The target is a putative tellurite resistance protein B-like protein from Thalassotalea.

Target sequence: MITKIKQFLTELSEQETVNSDSELSIEMASTVLLCEVMRADGKLDEEELAQLTQLITHRFKLNEEEVSLLIKEAILTSEHAIDFYQFTSKINKNCTIKEKIEMVKHLWLLALADGEVSAIEEHTIRRIADLLHLRQSEYIQAKDVISS

Starting antibody Fv, numbered sequentially along each chain: VH: DVQLQESGPSLVKPSQTLSLTCSVTGDSIKLGVWSWIRKFPGNRLEYMGYVLVANMTNYNPSLKSRISITRDTSKNQYYLDLNSVTTEDTATYYCANLAKGYWGQGTLVTVSA VL: DIVLTQSPATLSVTPGNSVSLSCRASQSIRRKLHWYQQKSHESPRLLIKYASTLMSGIPSRFSGSGSGTDFTLSINSVETEDFGMYFCQQSGEFPYTFGGGTKLEIK

This is the structural model for those sequences.
Amino acid sequence: MITKIKQFLTELSEQETVNSDSELSIEMASTVLLCEVMRADGKLDEEELAQLTQLITHRFKLNEEEVSLLIKEAILTSEHAIDFYQFTSKINKNCTIKEKIEMVKHLWLLALADGEVSAIEEHTIRRIADLLHLRQSEYIQAKDVISS
Amino acid sequence: DVQLQESGPSLVKPSQTLSLTCSVTGDSIKLGVWSWIRKFPGNRLEYMGYVLVANMTNYNPSLKSRISITRDTSKNQYYLDLNSVTTEDTATYYCANLAKGYWGQGTLVTVSA
Amino acid sequence: DIVLTQSPATLSVTPGNSVSLSCRASQSIRRKLHWYQQKSHESPRLLIKYASTLMSGIPSRFSGSGSGTDFTLSINSVETEDFGMYFCQQSGEFPYTFGGGTKLEIK
């Protein structure tokens, strides 16, 4: 887990051009996309950090050291990311449609952390869902998590 | 119910290090963001900094060379160390988890020769 | 640092009347503004999170509104237990900051 995360980040930092054939951990790609939604409307606050930490720990069953490394490296990667394609490509290659829908659900939950989803956050989530090849019905299914 | 309780000295001499402990019961400090906040005479509040998972920290730039926040998950406690204090550091110190609205009762620390 | 300006500094009200407290941020913080009540010799008590989300256990006579730079805490039909200090706090940019407070007192 930690070794795969470090390997991915080393590959990104050593090359300014994304190598589409490089292996990415699903955990890292997912965490970077979560960070991208948070970054869409500014810096992380306490609630967003707490929710991100809880989601990552529960979703990937990580210990404290793994969570810390993943979050630190994902934030750095998000700040220097070229585009979403390299991350969504790895998720498309390695995840089922059910896992992709679950990912988009988590994007919506994180965006609602401050009680309202901004237009920028919604647009970012839509772009990610399109790159994950979600059908409209699957996108609506994922978004429904915030209709409570 | 979750309770936060500050403990430490009520009087510290200038140039010394102020060290406080926050003991947390009813919730684990392993997750979440755990902070220190102080209230000066005259009711001005200052956010000092926080600690979260694996001792990741963020400190108010006004304090960053003097402040250290750490934790011990086995005791469910987290700590404030503020170095090189002056009389201007006299305040009531609170431990807090702002996201959940948890605050300790506060402890008055006086910095005086 | 983001400056939060609260007004008025003191607000005198007869119980039963309604009041509004203002908090203005020096730059946009979206909805990342939180309201606290602090009575004498007590810890701050979180009333409202993210501009308008009422915390569990807080009476429904409290409400919050606003986004961007201008925020309002409203108390409908003030009760005697509501007198004390009210602070706003922002989490839009680190370091987080607090307003100077509004004292709500009996007229």
């Amino acid at each position: 887990m930690i070794t795969k995360i470090k390997q991915f980040l080393t590959e990104l930092s050593e090359q300014e051009t994304v190598n589409s054939d490089s292996e990415l951990s699903i955990e890292m790609a997912s965490t970077v996309l979560l960070c991208e939604v948070m970054r869409a409307d500014g810096k992380l606050d306490e609630e967003e950090l707490a929710q991100l930490t809880q989601l990552i720990t529960h979703r990937f069953k990580l210990n404290e050291e793994e969570v810390s490394l993943l979050i630190k490296e994902a934030i750095l990667t998000s700040e220097h990311a070229i585009d979403f394609y390299q991350f969504t490509s790895k998720i498309n290659k390695n995840c089922t449609i059910k896992e992709k829908i679950e990912m988009v659900k988590h994007l919506w939950l994180l965006a609602l952390a401050d009680g309202e989803v901004s237009a920028i956050e919604e647009h970012t989530i839509r772009r990610i869902a399109d790159l994950l090849h979600l059908r409209q019905s699957e996108y609506i299914q994922a978004k429904d998590v915030i209709s409570s | 119910d979750v309770q936060l309780q500050e403990s430490g000295p009520s009087l510290v001499k200038p140039s010394q290090t102020l060290s406080l402990t926050c003991s947390v019961t009813g919730d684990s400090i392993k997750l979440g963001v755990w902070s220190w906040i102080r209230k000066f005479p005259g009711n001005r509040l200052e956010y000092m900094g926080y600690v979260l998972v694996a001792n990741m920290t963020n400190y108010n730039p006004s304090l960053k060379s003097r402040i250290s926040i750490t934790r011990d998950t086995s005791k469910n406690q987290y700590y404030l160390d503020l170095n090189s204090v002056t009389t201007e550091d006299t305040a009531t110190y609170y431990c807090a988890n702002l996201a959940k609205g948890y605050w300790g009762q506060g402890t008055l620390v006086t910095v005086s020769a | 640092d983001i400056v939060l300006t609260q007004s008025p500094a003191t607000l005198s009200v007869t119980p039963g009347n309604s009041v509004s407290l203002s908090c203005r941020a020096s730059q946009s913080i979206r909805r990342k503004l939180h309201w606290y009540q602090q009575k004498s010799h007590e810890s701050p008590r979180l009333l409202i999170k993210y501009a308008s989300t009422l915390m569990s256990g807080i009476p429904s006579r409290f409400s919050g509104s606003g986004s961007g730079t201008d925020f309002t805490l409203s108390i409908n039909s003030v009760e005697t237990e509501d007198f004390g200090m009210y602070f706003c706090q922002q989490s839009g940019e680190f370091p987080y900051t607090f307003g100077g407070g509004t004292k709500l007192e009996i007229k």

All structures and binding outcomes here are computer predictions, not measurements.

## Trial 1: light-chain Arg30His

Arg30 in CDR-L1 forms salt bridges with target Asp41, Asp114 and Glu121. Histidine gives a predicted gain, and this design becomes the reference, the best so far. His30 gives up the bridges, lying against Asp41 and hydrogen bonding to its backbone. That local fit may compensate for the lost charge.

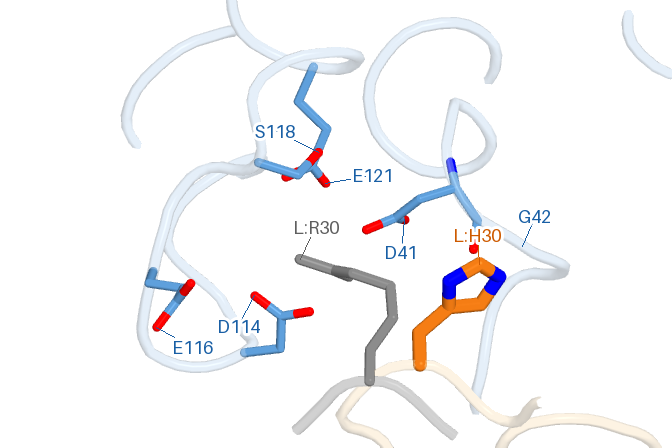
Light-chain Arg30His near target Asp41, Asp114 and Glu121, with the old side chain gray, the new one orange and target residues blue. Each close-up shows one of several predicted models, with close polar atoms joined by dashes; some don't hold up in repeat predictions, and the text doesn't count them.

## Trial 2: heavy-chain Gly32Tyr + light-chain His30Tyr

Gly32 in CDR-H1 only grazes target Ala50, while light-chain His30 bonds to the target's Asp41 backbone. The pair scores below the reference and is dropped. Heavy-chain Tyr32 merely brushes target Ala50 and Gln54, and light-chain Tyr30 meets Asp41 without the hydrogen bond. Losing that bond may matter, but either substitution could be responsible.

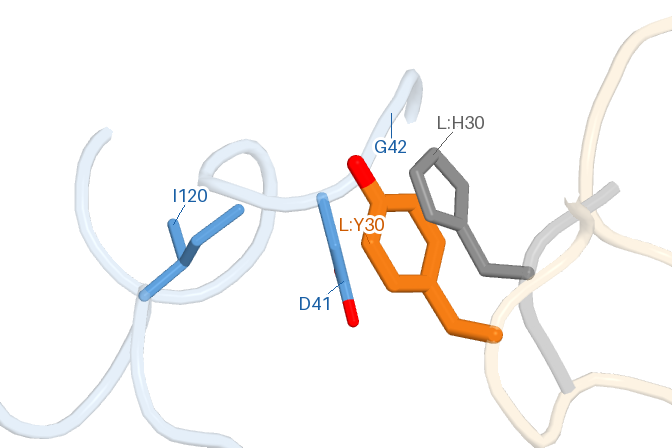
Light-chain His30Tyr with target Asp41, Gly42 and Ile120.

## Trial 3: heavy-chain Gly32Val + light-chain Lys32Pro

The same glycine changes along with CDR-L1 Lys32, which hydrogen bonds to the target's Lys43 backbone, rests on Asp45 and pairs with Glu48. The predicted loss is large, and neither substitution is kept. The complex cannot be modelled reliably, so the new contacts are unknown. Proline removes a positive charge and could distort the loop, though valine may contribute too.

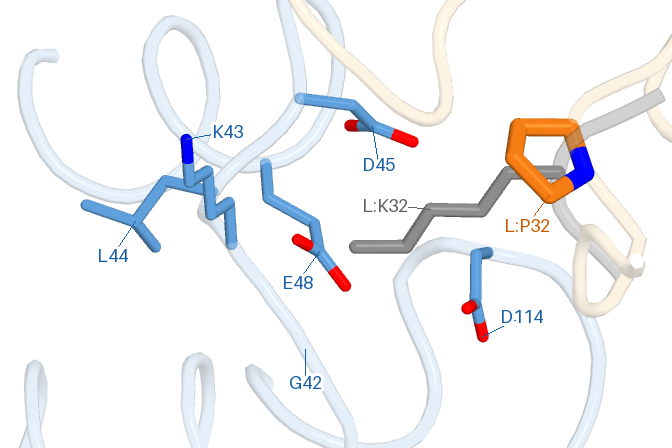
Light-chain Lys32Pro with target Lys43, Asp45 and Glu48.

## Trial 4: heavy-chain Leu98Arg

Leu98 in CDR-H3 sits against target Glu46. With arginine, predicted affinity increases, and the substitution joins the reference. Arg98 forms salt bridges with target Asp45, Glu46 and Glu47, although heavy-chain Tyr47 loses its hydrogen bond to Glu46. A long cationic side chain probably complements this acidic stretch better than a hydrocarbon does.

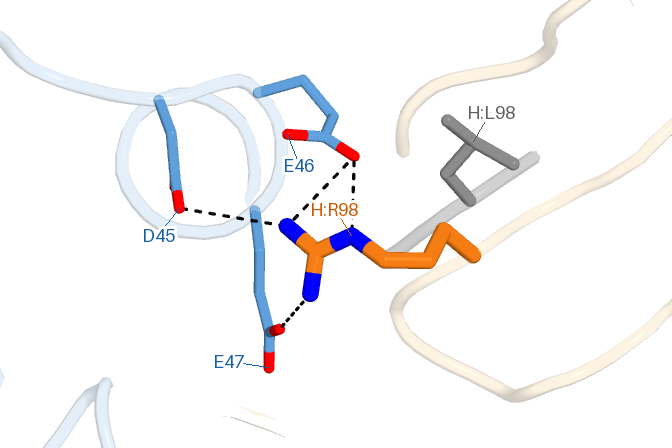
Heavy-chain Leu98Arg beside target Asp45, Glu46 and Glu47.

## Trial 5: heavy-chain Arg98Leu + light-chain Arg31Lys

Heavy-chain Arg98 engages that acidic stretch, and CDR-L1 Arg31 lies along target Glu116 in a salt bridge. The combination is predicted to diminish binding, so both arginines stay. Leu98 only touches Glu46, while Lys31 retains the Glu116 bridge with less packing. Undoing the previous gain is the likely cause, but the lysine's effect is not isolated.

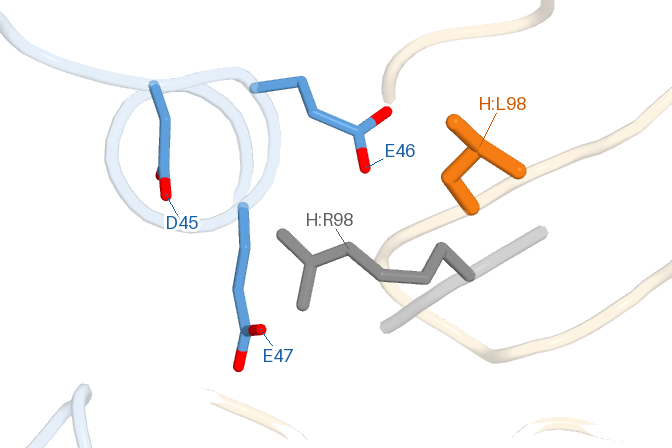
Heavy-chain Arg98Leu beside target Asp45, Glu46 and Glu47.

## Trial 6: light-chain Lys32Gly

Lys32, still contacting target Lys43, Asp45 and Glu48, now changes alone. Predicted affinity decreases sharply, and the reference stands. No trustworthy binding geometry emerges. Glycine and proline both lack lysine's reach and charge, suggesting that this side chain is an anchor, although both could also alter the loop's shape.

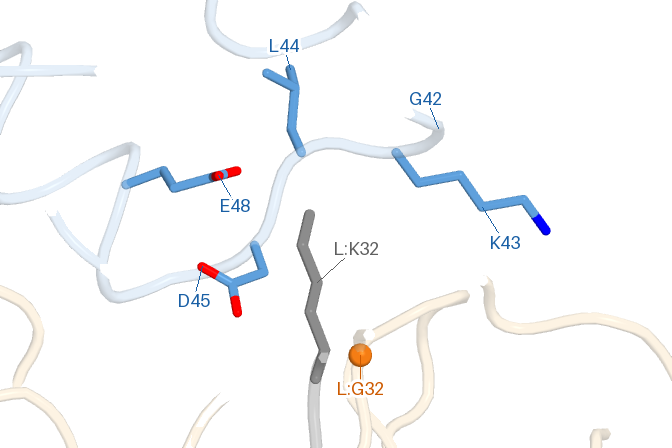
Light-chain Lys32Gly with target Lys43, Asp45 and Glu48.

## Trial 7: heavy-chain Leu52Phe + light-chain His30Arg

Leu52 in CDR-H2 contacts target Leu49, and light-chain His30 holds the target's Asp41 backbone. Together the substitutions are predicted to boost binding, and both are carried forward.

Phe52 spans target Leu49 and Ile71, while the restored Arg30 bridges to Asp41 and Asp114. The antibody also shifts, bringing heavy-chain Lys30 into a salt bridge with target Glu64 and heavy-chain Leu31 onto target Thr53. Broader hydrophobic coverage is a plausible explanation, since histidine was favored over arginine earlier. However, arginine may suit the new orientation, so the credit belongs to the pair.

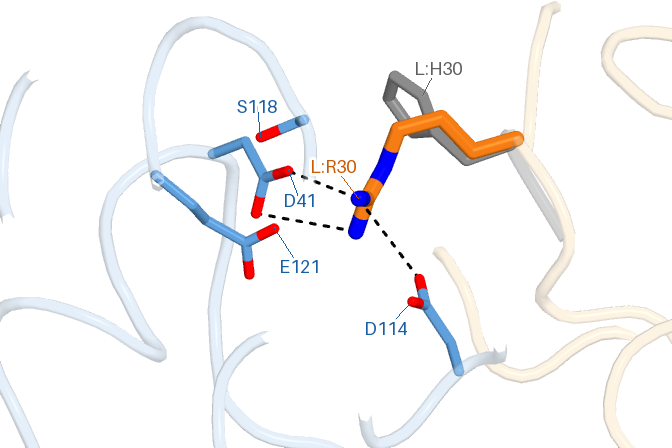
Light-chain His30Arg near target Asp41 and Asp114, with the old binder superimposed on the new pose.

## Trial 8: light-chain Lys32Arg

Lys32 now pairs with target Glu48 and leans on Asp114. Arginine is predicted to be harmless but no real improvement, so lysine stays. Arg32 makes salt bridges with target Asp45, Glu48 and Asp114. Having a positive charge among these acids apparently matters more than adding bridges.

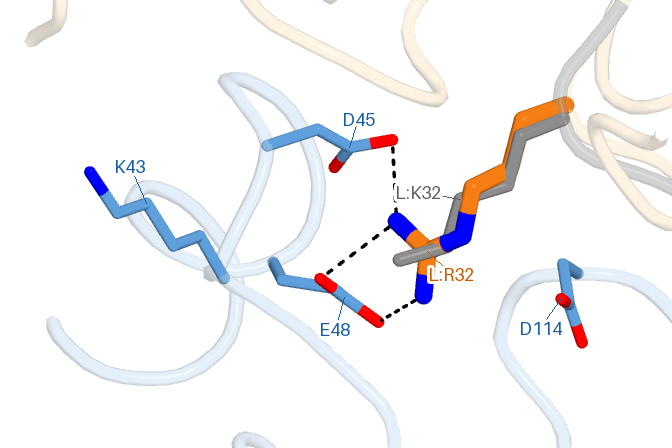
Light-chain Lys32Arg among target Asp45, Glu48 and Asp114.

## Trial 9: light-chain Ser91Arg

Ser91 in CDR-L3 sits against target Asp45 and hydrogen bonds to it. This substitution brings a predicted loss and is discarded. Arg91 pairs with target Glu46 instead, and light-chain Lys32 trades its Glu48 bridge for one with Asp114. The bulky side chain seems to disturb an established polar network, despite its complementary charge.

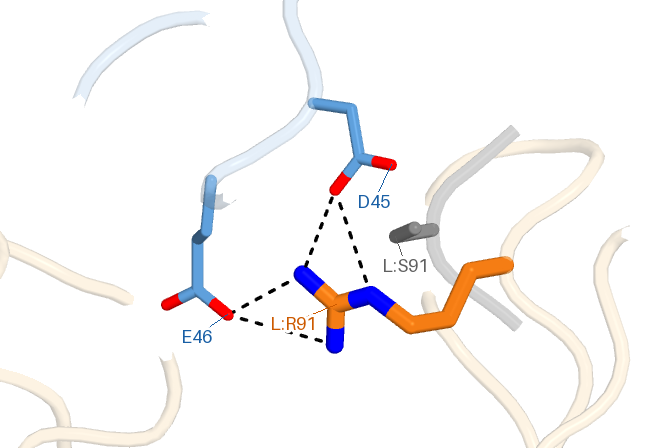
Light-chain Ser91Arg with target Asp45 and Glu46.

## Trial 10: light-chain Arg31Tyr

Arg31 hydrogen bonds to the backbone of target Asp114 and lies against Glu116. Tyrosine is predicted to be harmful, leaving the reference unchanged. Tyr31 loses both interactions and only skims target Glu48. A rigid, neutral ring is probably a poor match for this acidic loop.

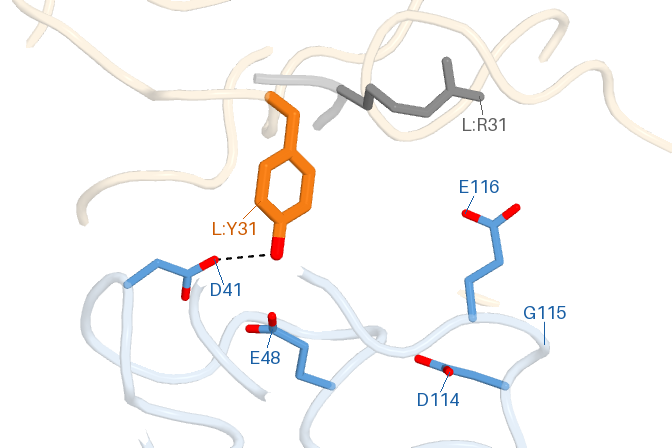
Light-chain Arg31Tyr with target Glu48, Asp114 and Glu116.

## Trial 11: heavy-chain Met56Phe

Met56 in CDR-H2 rests against target Lys72. The variant scores below the reference, so methionine is retained. Phe56 finds no lasting contact with the target. Flexible methionine may follow the lysine's hydrocarbon stem in a way the ring cannot.

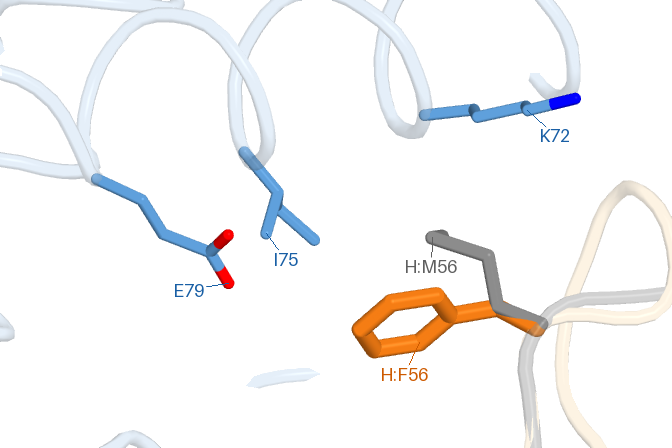
Heavy-chain Met56Phe with target Lys72, Ile75 and Glu79.

## Trial 12: heavy-chain Leu31Asn

Leu31 in CDR-H1 nestles against target Thr53, Glu64 and Val67, all in helices. Predicted affinity decreases with asparagine, and leucine stays. Asn31 makes no consistent target contact, and heavy-chain Arg71 replaces heavy-chain Lys30 as the partner of Glu64. Asparagine is close to leucine in size, so polarity is the likely problem.

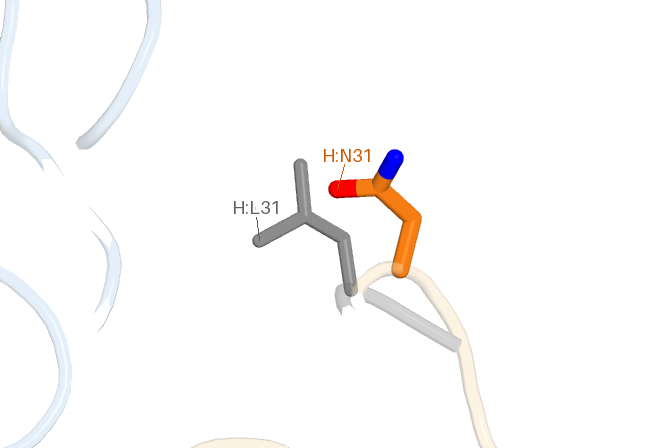
Heavy-chain Leu31Asn, with the old binder overlaid on the new pose and no target residue near enough to draw.

## Trial 13: heavy-chain Val53Leu

Val53 in CDR-H2 touches target Ser68 and Ile71. Leucine scores about level with the reference and is not adopted. It keeps both contacts and also reaches target Lys72, suggesting room for a larger aliphatic group but little benefit from it.

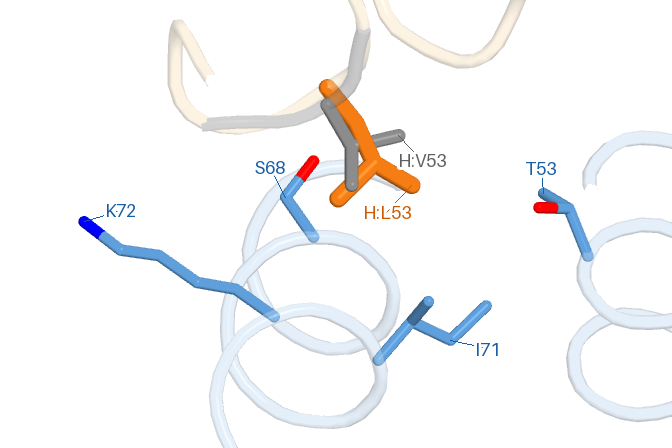
Heavy-chain Val53Leu with target Ser68, Ile71 and Lys72.

## Trial 14: heavy-chain Val53Thr

Threonine puts a hydroxyl in place of one methyl on the valine facing target Ser68 and Ile71. The result is a predicted loss, so valine remains. Thr53 keeps Ser68 but loses Ile71, and heavy-chain Tyr50 comes away from target Leu49. Given that leucine is tolerated, hydrophobic character appears more important here than exact size.

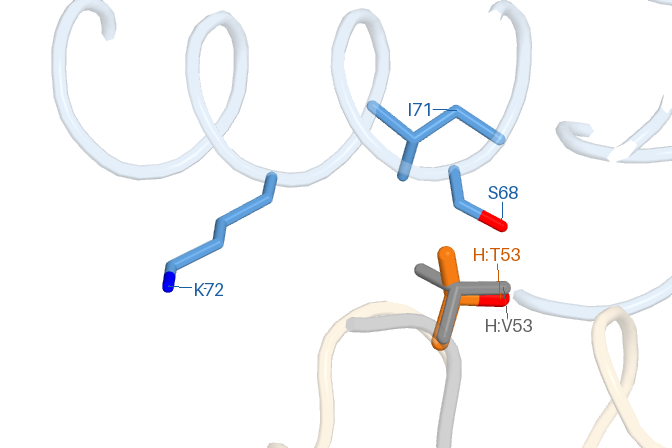
Heavy-chain Val53Thr with target Ser68, Ile71 and Lys72.

## Trial 15: heavy-chain Ala99Leu

Ala99 in CDR-H3 fits against target Glu46 and Glu47. Leucine scores far below the reference and is rejected. Leu99 retains only Glu47, heavy-chain Tyr47 loses its packing against Glu46, and light-chain Arg31 loses its bond to the target's Asp114 backbone. Extra nonpolar bulk probably crowds the acidic center of the interface.

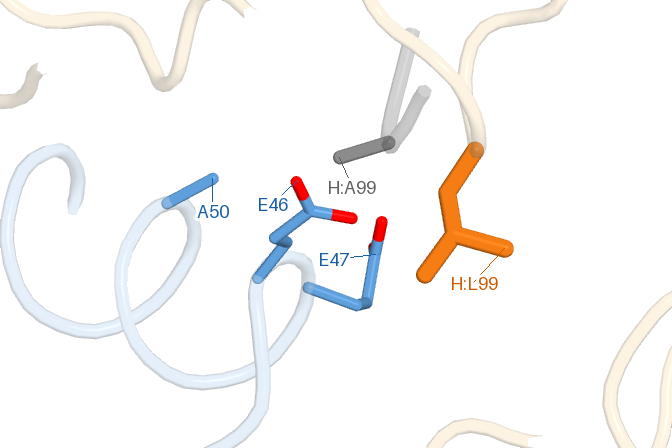
Heavy-chain Ala99Leu with target Glu46, Glu47 and Ala50.

## Trial 16: heavy-chain Leu31Lys

A positive charge replaces the leucine that contacts target Thr53, Glu64 and Val67. It is predicted to diminish binding greatly and is not kept. The antibody shifts, Lys31 finds no stable partner, and heavy-chain Lys30 loses Glu64. As with asparagine, the site appears to need nonpolar packing, even with a glutamate nearby.

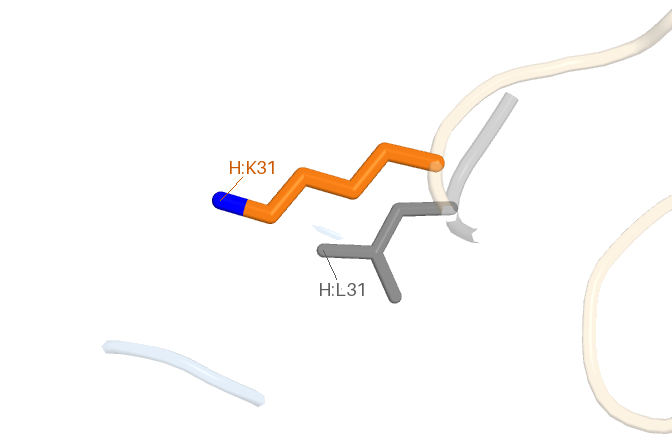
Heavy-chain Leu31Lys, with the old binder overlaid on the new pose and no target residue within drawing range.

## The best design and what the predictions favor

The best design is the reference from trial 7. It differs from the start by heavy-chain Leu52Phe + Leu98Arg, since light-chain position 30 has returned to arginine. It scores far above the starting antibody, with moderate confidence in the modelled interface.

Final sequences: VH: DVQLQESGPSLVKPSQTLSLTCSVTGDSIKLGVWSWIRKFPGNRLEYMGYVFVANMTNYNPSLKSRISITRDTSKNQYYLDLNSVTTEDTATYYCANRAKGYWGQGTLVTVSA VL: DIVLTQSPATLSVTPGNSVSLSCRASQSIRRKLHWYQQKSHESPRLLIKYASTLMSGIPSRFSGSGSGTDFTLSINSVETEDFGMYFCQQSGEFPYTFGGGTKLEIK

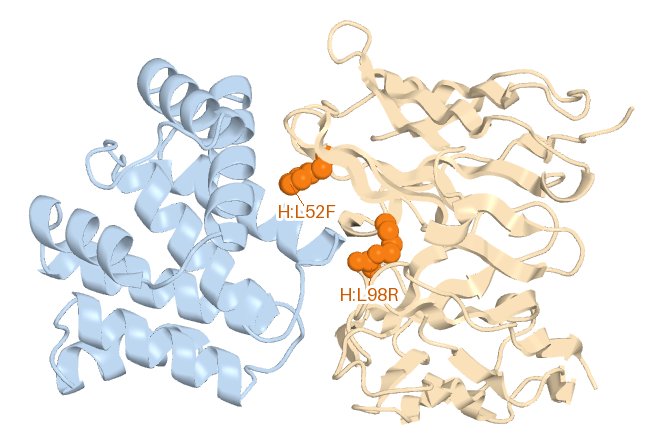
The final complex, with the target pale blue, the binder pale orange and the side chains of heavy-chain Leu52Phe + Leu98Arg as orange spheres.

The predictions favor well-placed positive charge against the target's acids: heavy-chain Arg98 at Glu46, lysine or arginine at light-chain position 32 near Glu48, and light-chain Arg31 beside Asp114 and Glu116. Light-chain position 30 can be histidine or arginine, depending on context. Next to target Asp45 through Glu47, they favor keeping heavy-chain Ala99 and light-chain Ser91 small.

On the neighboring helical surface, they favor hydrophobic heavy-chain residues: Leu31 at target Thr53 and Val67, valine or leucine at position 53 against Ile71, and flexible Met56 at Lys72. Heavy-chain Phe52 fits this pattern, though it is tested only in a pair. The changes to avoid are polar replacements at heavy-chain positions 31 and 53, bulk at the two small positions, aromatic rings in place of light-chain Arg31 or heavy-chain Met56, and removal of the long cationic side chain at light-chain position 32.